Redesigning a minibinder for a phage tail protein, one mutant at a time

Target, a phage tail protein from Edwardsiella piscicida (possibly one domain of it): MLYKELLLKPNSSPITIDAFGQKVTIRRLTAMELMEYNNSIDAEKGNAQALSELGVNLFLSALVHRDGSKPSPKELPTAAQVLSCQAQADILQAVTDVQRHSYGTLEEAKKN

Starting minibinder, 75 residues: MKLKISKKTKEKLLKIFKEVKKEAKELIKSGNVEIAKGYLKQLKNLADIIYYVTGDGKELFEEVDEVKELLKAAQ

The two are predicted to dock like this:
Amino acid sequence: MLYKELLLKPNSSPITIDAFGQKVTIRRLTAMELMEYNNSIDAEKGNAQALSELGVNLFLSALVHRDGSKPSPKELPTAAQVLSCQAQADILQAVTDVQRHSYGTLEEAKKN
Amino acid sequence: MKLKISKKTKEKLLKIFKEVKKEAKELIKSGNVEIAKGYLKQLKNLADIIYYVTGDGKELFEEVDEVKELLKAAQ
Repeated sequence: MLYKELLLKPNSSPITIDAFGQKVTIRRLTAMELMEYNNSIDAEKGNAQALSELGVNLFLSALVHRDGSKPSPKELPTAAQVLSCQAQADILQAVTDVQRHSYGTLEEAKKN
Repeated sequence: MKLKISKKTKEKLLKIFKEVKKEAKELIKSGNVEIAKGYLKQLKNLADIIYYVTGDGKELFEEVDEVKELLKAAQ
């Protein structure tokens, strides 16, 4: 087995969380995905609509089926649909949960 | 564009910020510096989002700076 094959295998680590009153499964985001999100937030300062859409899109991009497989685009709402239906605090909580899972939780850090 | 936000919604947003801040400080205290760097980025994003979405929470930037200085001192 080549290092190229081993080191490029994603560690999606699917977990179930509560989001918007539902059980959903999320993967870990890659370092590149987190960096692009952070850069996009910096670029959109002063634009509340864009900042909210960036957060929803980050959360939606993290959704997977329980087996870790990626949902098709038709299975997912648009960011605009989520924003029209969900409270900002619930959106921010969901985005925060995705980021915690991706960076590592305090609980995981305590076990080391 | 500024969204109209209830007092209750603002309290929920601030609670999210405070929880992430507490966790960041605990990660720094326990020596988990690399994870804590990620949490600092979360806090900065939270402060930006809360401030620009609600029009309130300008003081949160000082709280982000507090964590930044703690992290700097731990390195």

The structures described here are computer models, and whether each change strengthened or weakened binding was also predicted by computation, not confirmed by measurement.

1. The first mutant carried three replacements in the parent sequence, meaning the best design so far, here the starting one: glutamine in place of Met1, threonine in place of Ile16 and alanine in place of Glu19. In the parent, the binder's Met1 lightly brushed the target's Gly46 and Ala48, Ile16 on helix 1 packed against Leu92, Gln93 and Thr96, and Glu19 made slight contact with Arg100. Together the replacements were predicted to impair binding badly, so the parent sequence stood. Thr16 hydrogen-bonded to Gln93 and still packed on Thr96, but it no longer reached Leu92. Losing a greasy contact there may have contributed, though the three changes cannot be separated.

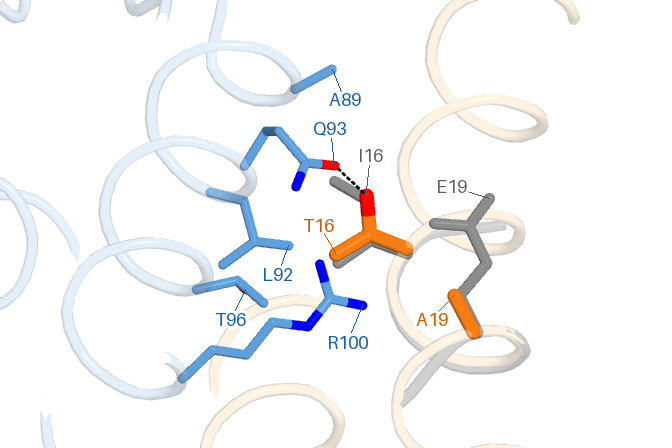
Threonine in place of Ile16 and alanine in place of Glu19, with the old side chains in gray, the new in orange and target residues Ala89, Leu92, Gln93, Thr96 and Arg100 in blue. In every panel, a dashed line is a polar contact in that particular model; the text counts only contacts that most of the models share.

2. The next mutant had histidine in place of Met1, tryptophan in place of Val20 and asparagine in place of Gln42. Val20, on helix 1, only grazed the target's Thr96 and Arg100, while Gln42, on helix 2, packed on Gln99 and Tyr103. Predicted affinity fell steeply, and none of the three was kept. The model could not place the new side chains reliably, so the contacts offer no explanation for the drop.

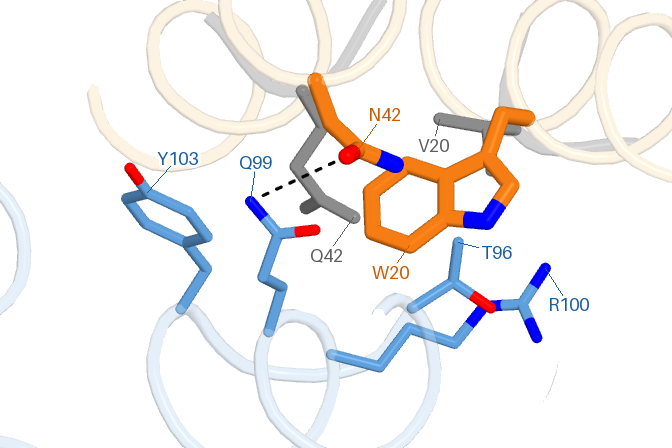
Asparagine in place of Gln42 and tryptophan in place of Val20, near target residues Thr96, Gln99, Arg100 and Tyr103.

3. This mutant had a single replacement, phenylalanine in place of Ile49. The old isoleucine sat on helix 2 and packed on the target's Leu92. The change was expected to hurt binding, and the parent sequence was retained. Phe49 held on to Leu92 and added Ser52, but two neighbors on the binder lost ground: Ile50 came away from Leu92, and Val53 from Gln88. The bulkier aromatic ring may have cost more packing around it than it gained.

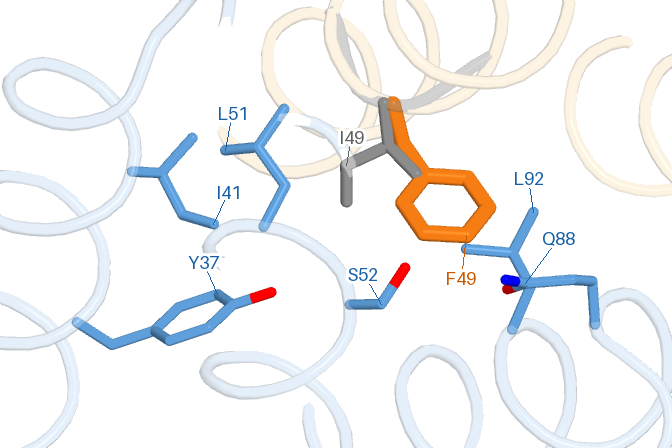
Phenylalanine in place of Ile49, with target residues Tyr37, Ile41, Leu51, Ser52, Gln88 and Leu92.

4. Three replacements on helix 1 came together here: phenylalanine in place of Leu13, asparagine in place of Glu23 and glutamine in place of Glu26. Leu13 packed on the target's Gln88, Ala89 and Leu92, Glu23 formed a salt bridge with Arg100, and Glu26 packed on Leu106. Binding was predicted to be much weaker, and the parent sequence carried on unchanged. Phe13 and Gln26 kept the contacts of the residues they replaced. Asn23 kept no steady contact, and Tyr39 of the binder also stopped packing on Arg100. Asparagine has no charge to pair with arginine, which may be part of the loss.

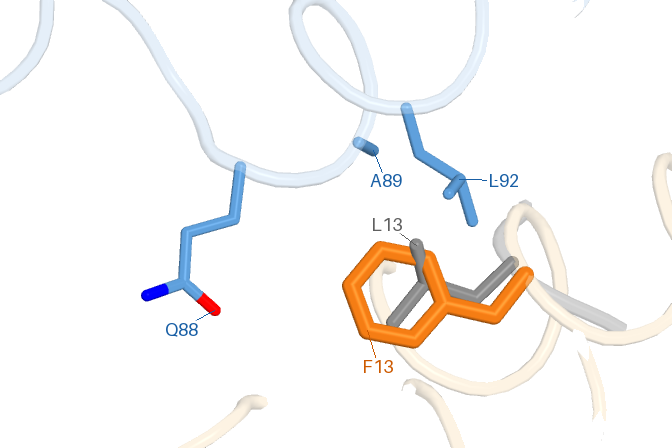
Phenylalanine in place of Leu13, beside target residues Gln88, Ala89 and Leu92.

5. The fifth mutant combined phenylalanine in place of Ile16, tyrosine in place of Glu26 and alanine in place of Lys41. Ile16 packed on the target's Leu92, Gln93 and Thr96, Glu26 on Leu106, and Lys41, on helix 2, on Asn38. Predicted affinity dropped sharply, and the set was discarded. The modelled positions of all three new side chains were too uncertain to interpret, so neither the cause nor the replacement responsible can be named.

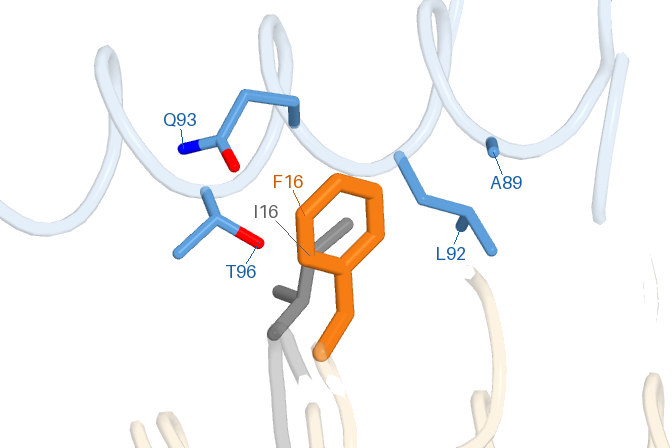
Phenylalanine in place of Ile16, with target residues Ala89, Leu92, Gln93 and Thr96.

6. Here glutamine took the place of Glu26, glutamate that of Asn45 and phenylalanine that of Tyr52. Glu26 packed on the target's Leu106. On helix 2, Asn45 hydrogen-bonded to Asn38 and packed on Ile41, while Tyr52 packed on Lys45, Gly46 and Leu51. The mutant was expected to bind far less well, and the parent sequence stayed in place. Glu45 exchanged its bond to Asn38 for hydrogen bonds to Tyr37 and Gln99, and Phe52 packed on Gly46 and Ala48. Elsewhere, the binder's Lys44 lost its salt bridge with the target's Asp42, and losing that pair of opposite charges may have contributed.

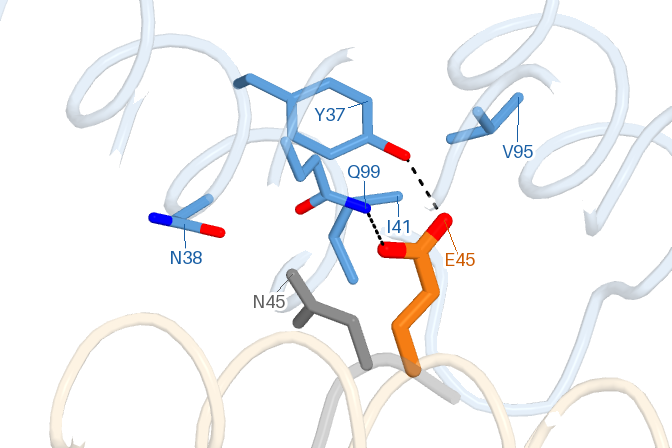
Glutamate in place of Asn45, near target residues Tyr37, Asn38, Ile41, Val95 and Gln99.

7. This mutant brought glutamine in place of Met1, aspartate in place of Glu19 and valine in place of Ile50. The first two positions made only slight contacts, with Gly46 and Ala48 and with Arg100 respectively, whereas Ile50 on helix 2 packed on the target's Leu92. Binding was predicted to be impaired, and the replacements were dropped. Gln1 and Asp19 touched the target as lightly as before, but Val50 made no steady contact, and Lys44 again lost its salt bridge with Asp42. Valine is smaller than isoleucine, which may be why Leu92 was out of reach.

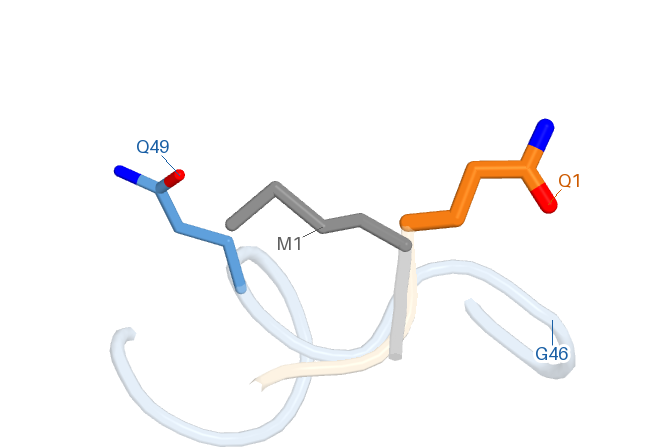
Glutamine in place of Met1, with target residues Gly46 and Gln49.

8. A single replacement followed: isoleucine in place of Gln42. The glutamine packed on the target's Gln99 and Tyr103. Predicted affinity rose, and Ile42 was carried forward into a new parent sequence. The new side chain kept both contacts and also packed on Arg100, while Asn45 of the binder gained a hydrogen bond to Gln99. Val53 lost its packing on Gln88. A nonpolar side chain probably suits the ring of Tyr103 better than a polar amide does.

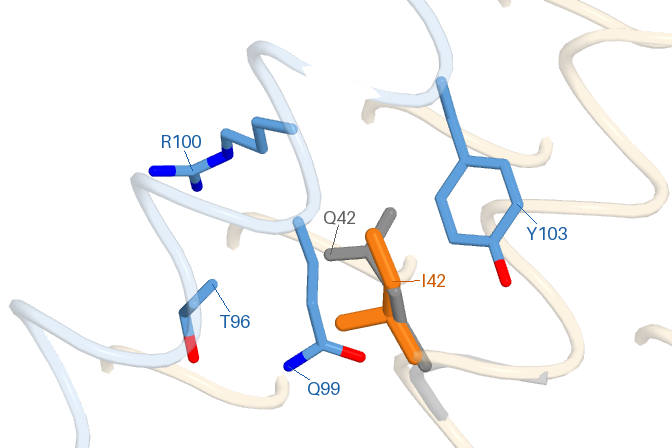
Isoleucine in place of Gln42, with target residues Thr96, Gln99, Arg100 and Tyr103.

9. Tyrosine in place of Asn32 was the only change in this mutant. The asparagine lay in the loop between the binder's helices and touched the target's Ala109 only lightly. The replacement was predicted to leave binding about level, so the parent sequence remained. Tyr32 packed on Leu106 and Ala109 and hydrogen-bonded to the backbone of Ala109, and the binder's Glu23 gained a hydrogen bond to the backbone of Leu106. The contacts do not show why these additions brought no predicted benefit.

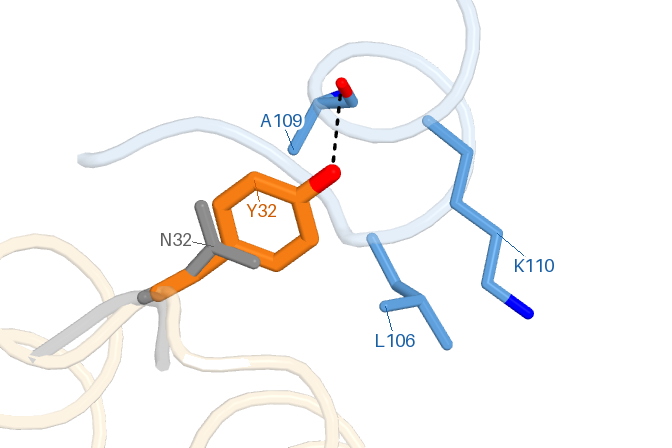
Tyrosine in place of Asn32, beside target residues Leu106, Ala109 and Lys110.

10. The next mutant had alanine in place of Leu13, which packed on the target's Gln88, Ala89 and Leu92. Its predicted affinity was close to the parent's, and the leucine was kept. Ala13 made only slight contact with Ala89 and Leu92, and the binder's Leu46 and Ile50 also came off Leu92. In exchange, Ile5 packed on Gln88, and Thr9 on Gln88 and Ala89. Those new contacts may have made up for the smaller side chain.

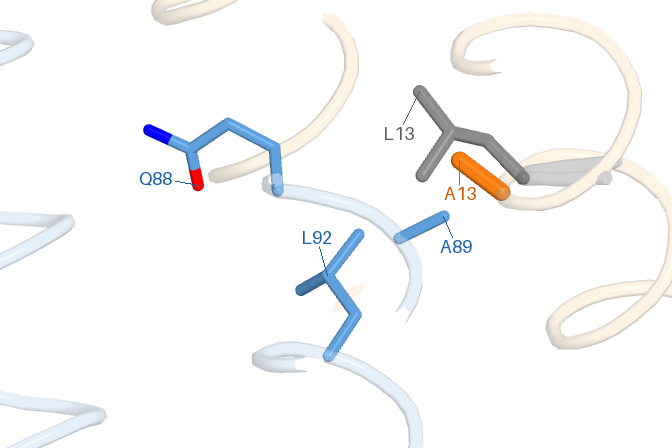
Alanine in place of Leu13, with target residues Gln88, Ala89 and Leu92.

11. Serine in place of Ile16, phenylalanine in place of Ile42 and aspartate in place of Val53 were combined next. Ile16 packed on the target's Leu92, Gln93 and Thr96, Ile42 on Gln99, Arg100 and Tyr103, and Val53, on helix 2, on Ala48 and Leu51. The trio was expected to hurt binding severely, and the parent sequence was unchanged. None of the new side chains could be positioned with confidence. Polar serine and charged aspartate are poor matches for the nonpolar neighbors of the residues they replaced, a plausible but unproven cause.

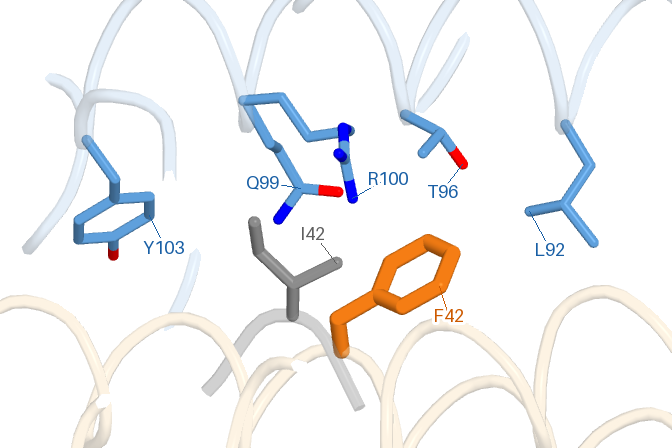
Phenylalanine in place of Ile42, near target residues Leu92, Thr96, Gln99, Arg100 and Tyr103.

12. Three positions on helix 2 changed in this mutant: proline in place of Gly38, valine in place of Tyr39 and leucine in place of Ile49. Gly38 skimmed the target's Tyr103. Tyr39 packed on Arg100, Tyr103 and Gly104 and hydrogen-bonded to the backbone of Gly104, and Ile49 packed on Ile41 and Leu92. Predicted affinity fell a long way, and the parent sequence was retained. Pro38 packed on Tyr103 and Leu49 on Leu51 and Leu92, but Val39 reached only Thr105. The binder's Glu26 and Leu27 also let go of Leu106. Valine has neither an aromatic ring nor a hydroxyl, so it could not replace what Tyr39 did, which may account for some of the loss.

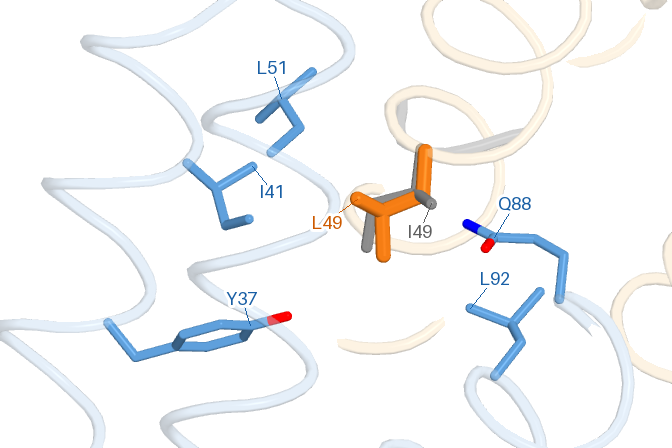
Leucine in place of Ile49, with target residues Tyr37, Ile41, Leu51, Gln88 and Leu92.

13. Tryptophan in place of Val53 came alone. The valine packed on the target's Ala48 and Leu51. Binding was predicted to stay much the same, and valine was kept. Trp53 packed on Ala48, Ser52, Gln88 and Leu92, with hydrogen bonds to Ser52 and the backbone of Ala48. Meanwhile, the binder's Asn45 lost its hydrogen bond to Gln99, which may have offset part of the gain.

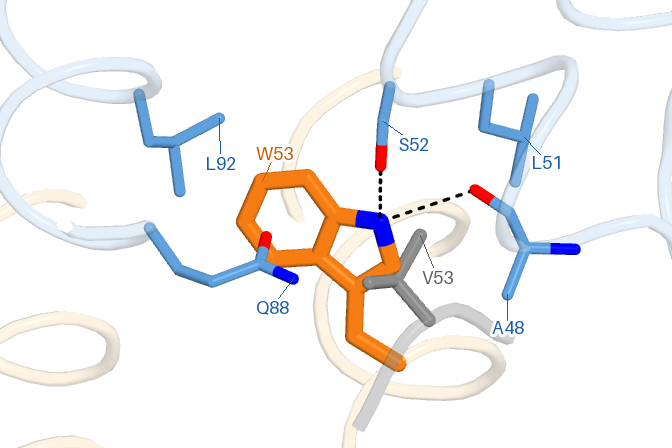
Tryptophan in place of Val53, with target residues Ala48, Leu51, Ser52, Gln88 and Leu92.

14. This mutant joined glutamate in place of Leu13, valine in place of Glu26 and phenylalanine in place of Leu46. Leu13 packed on the target's Gln88, Ala89 and Leu92, Glu26 on Leu106, and Leu46, on helix 2, on Leu92. Taken together, they were expected to make little difference, and the parent sequence stood. All three new side chains kept their predecessors' packing, and Glu13 added a hydrogen bond to Gln88. Ile16, however, lost Leu92 and Thr96. The polar bond to Gln88 may help explain why a charged residue was tolerated at position 13.

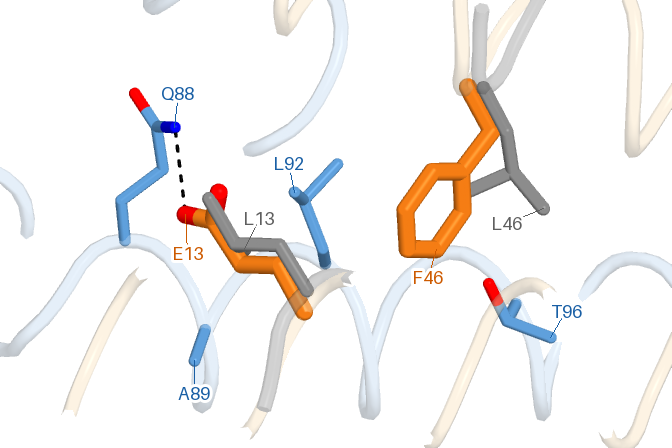
Glutamate in place of Leu13 and phenylalanine in place of Leu46, near target residues Gln88, Ala89, Leu92 and Thr96.

15. Threonine in place of Ala24 was tried by itself. The alanine, on helix 1, had no steady contact with the target. Predicted affinity barely moved, and the parent sequence was kept. Thr24 had no steady contact either, although a few contacts made by the binder's Ile35, Ile42 and Asn45 disappeared. The flat result fits a position that does not meet the target.

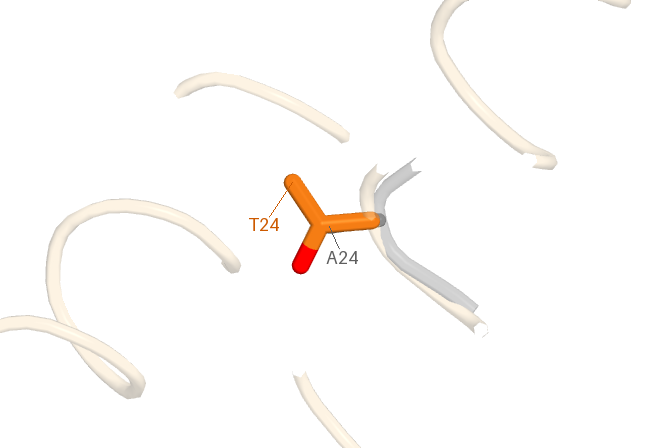
Threonine in place of Ala24, with no target residue close enough to be drawn.

16. Methionine in place of Leu13, leucine in place of Val33 and lysine in place of Asp48 arrived together. Leu13 packed on the target's Gln88, Ala89 and Leu92, and Val33 had no steady contact. Asp48, on helix 2, formed a salt bridge with Lys45 but lay close to Asp42, which has the same charge. The combination was predicted to improve binding, and all three replacements joined the parent sequence. Met13 kept the leucine's contacts and Leu33 still had none. Lys48 packed on Ile41 and Leu51 and hydrogen-bonded to the backbone of Ile41, Asp42 and Glu44. A positive charge probably sits better near Asp42 and Glu44, though the gain cannot be credited to Lys48 alone.

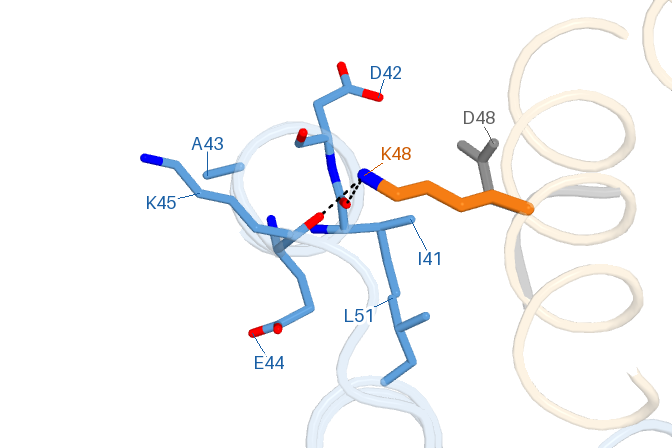
Lysine in place of Asp48, with target residues Ile41, Asp42, Ala43, Glu44, Lys45 and Leu51.

17. Next, tyrosine stood in place of Glu23, which formed a salt bridge with the target's Arg100 and packed on Leu106. The replacement was predicted to be roughly neutral, and glutamate was retained. Tyr23 packed on both residues, and the binder's Tyr39 gained a hydrogen bond to Arg100, while Glu26 lost Leu106. Packing by the aromatic ring may have compensated for the missing charge pair.

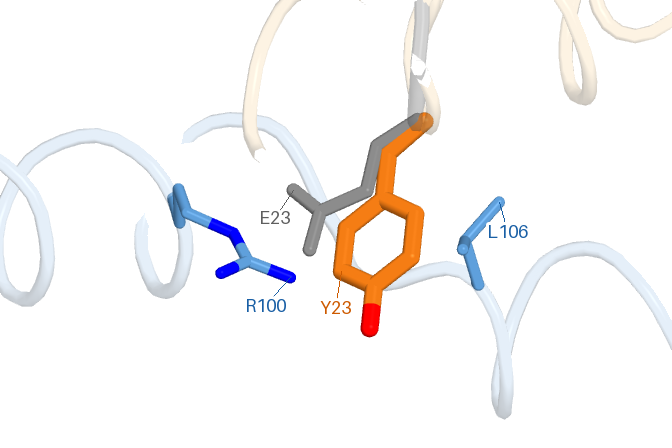
Tyrosine in place of Glu23, beside target residues Arg100 and Leu106.

18. Glutamine in place of Val20 was again a lone change, at a position where valine only grazed the target's Thr96 and Arg100. No real shift in affinity was predicted, and valine stayed. Gln20 packed on Thr96 and hydrogen-bonded to Arg100, but the binder's Tyr39 gave up its packing on Tyr103 and its hydrogen bond to the backbone of Gly104. The new polar contact may simply have been balanced by those losses.

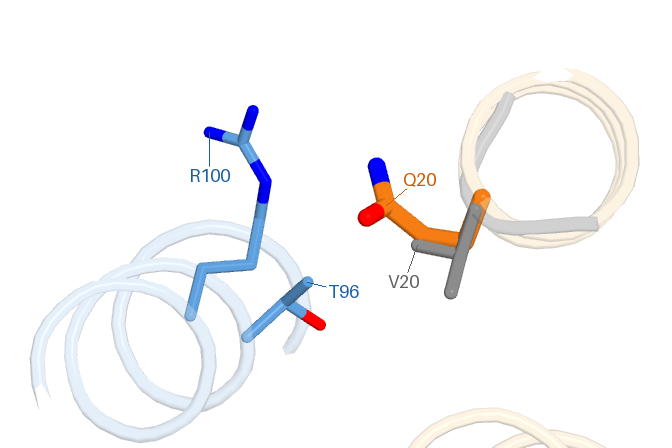
Glutamine in place of Val20, with target residues Thr96 and Arg100.

The best design overall was therefore the parent sequence left by the sixteenth mutant, with Met13, Leu33, Ile42 and Lys48, and its predicted affinity was far above that of the starting sequence: MKLKISKKTKEKMLKIFKEVKKEAKELIKSGNLEIAKGYLKILKNLAKIIYYVTGDGKELFEEVDEVKELLKAAQ

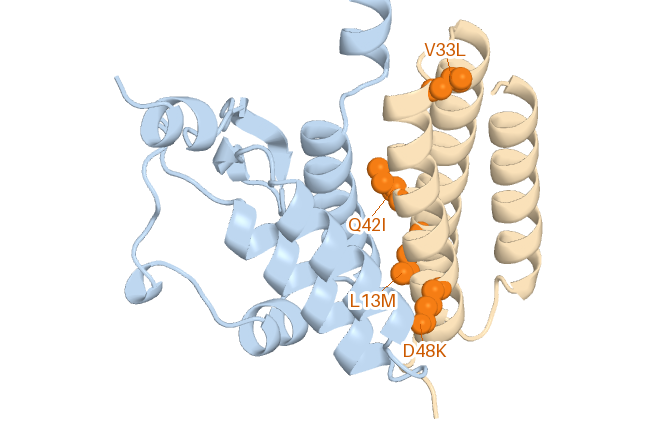
The whole final complex, with the target in pale blue, the binder in pale orange and the side chains that differ from the start as orange spheres.

What this target wants, according to the predictions, is a nonpolar center with well-matched polar contacts around it. Leu92 is the hub, met by binder positions 13, 16, 46, 49 and 50. Isoleucine is the safest choice at 49, where phenylalanine alone was expected to hurt. It is also favored at 16, since all three sets that replaced it fell sharply, and at 50, though neither position was tested alone. Position 13 is more forgiving: alanine alone was neutral, and methionine belonged to a favorable set.

At position 42, facing Gln99 and Tyr103, isoleucine has the clearest support, because it was predicted to help on its own. Tyr39 is worth keeping for its contacts with Arg100, Tyr103 and Gly104, although its loss was tested only alongside other changes. Near Asp42 and Glu44, the predictions favor a positive side chain such as Lys48, again with credit shared among three replacements. Position 23 should keep hold of Arg100, whether through glutamate's charge or tyrosine's packing.

The predictions advise against polar or charged residues facing Leu92 at position 16, and against counting contacts as proof of progress: Tyr32, Trp53 and Gln20 all gained some without any predicted benefit.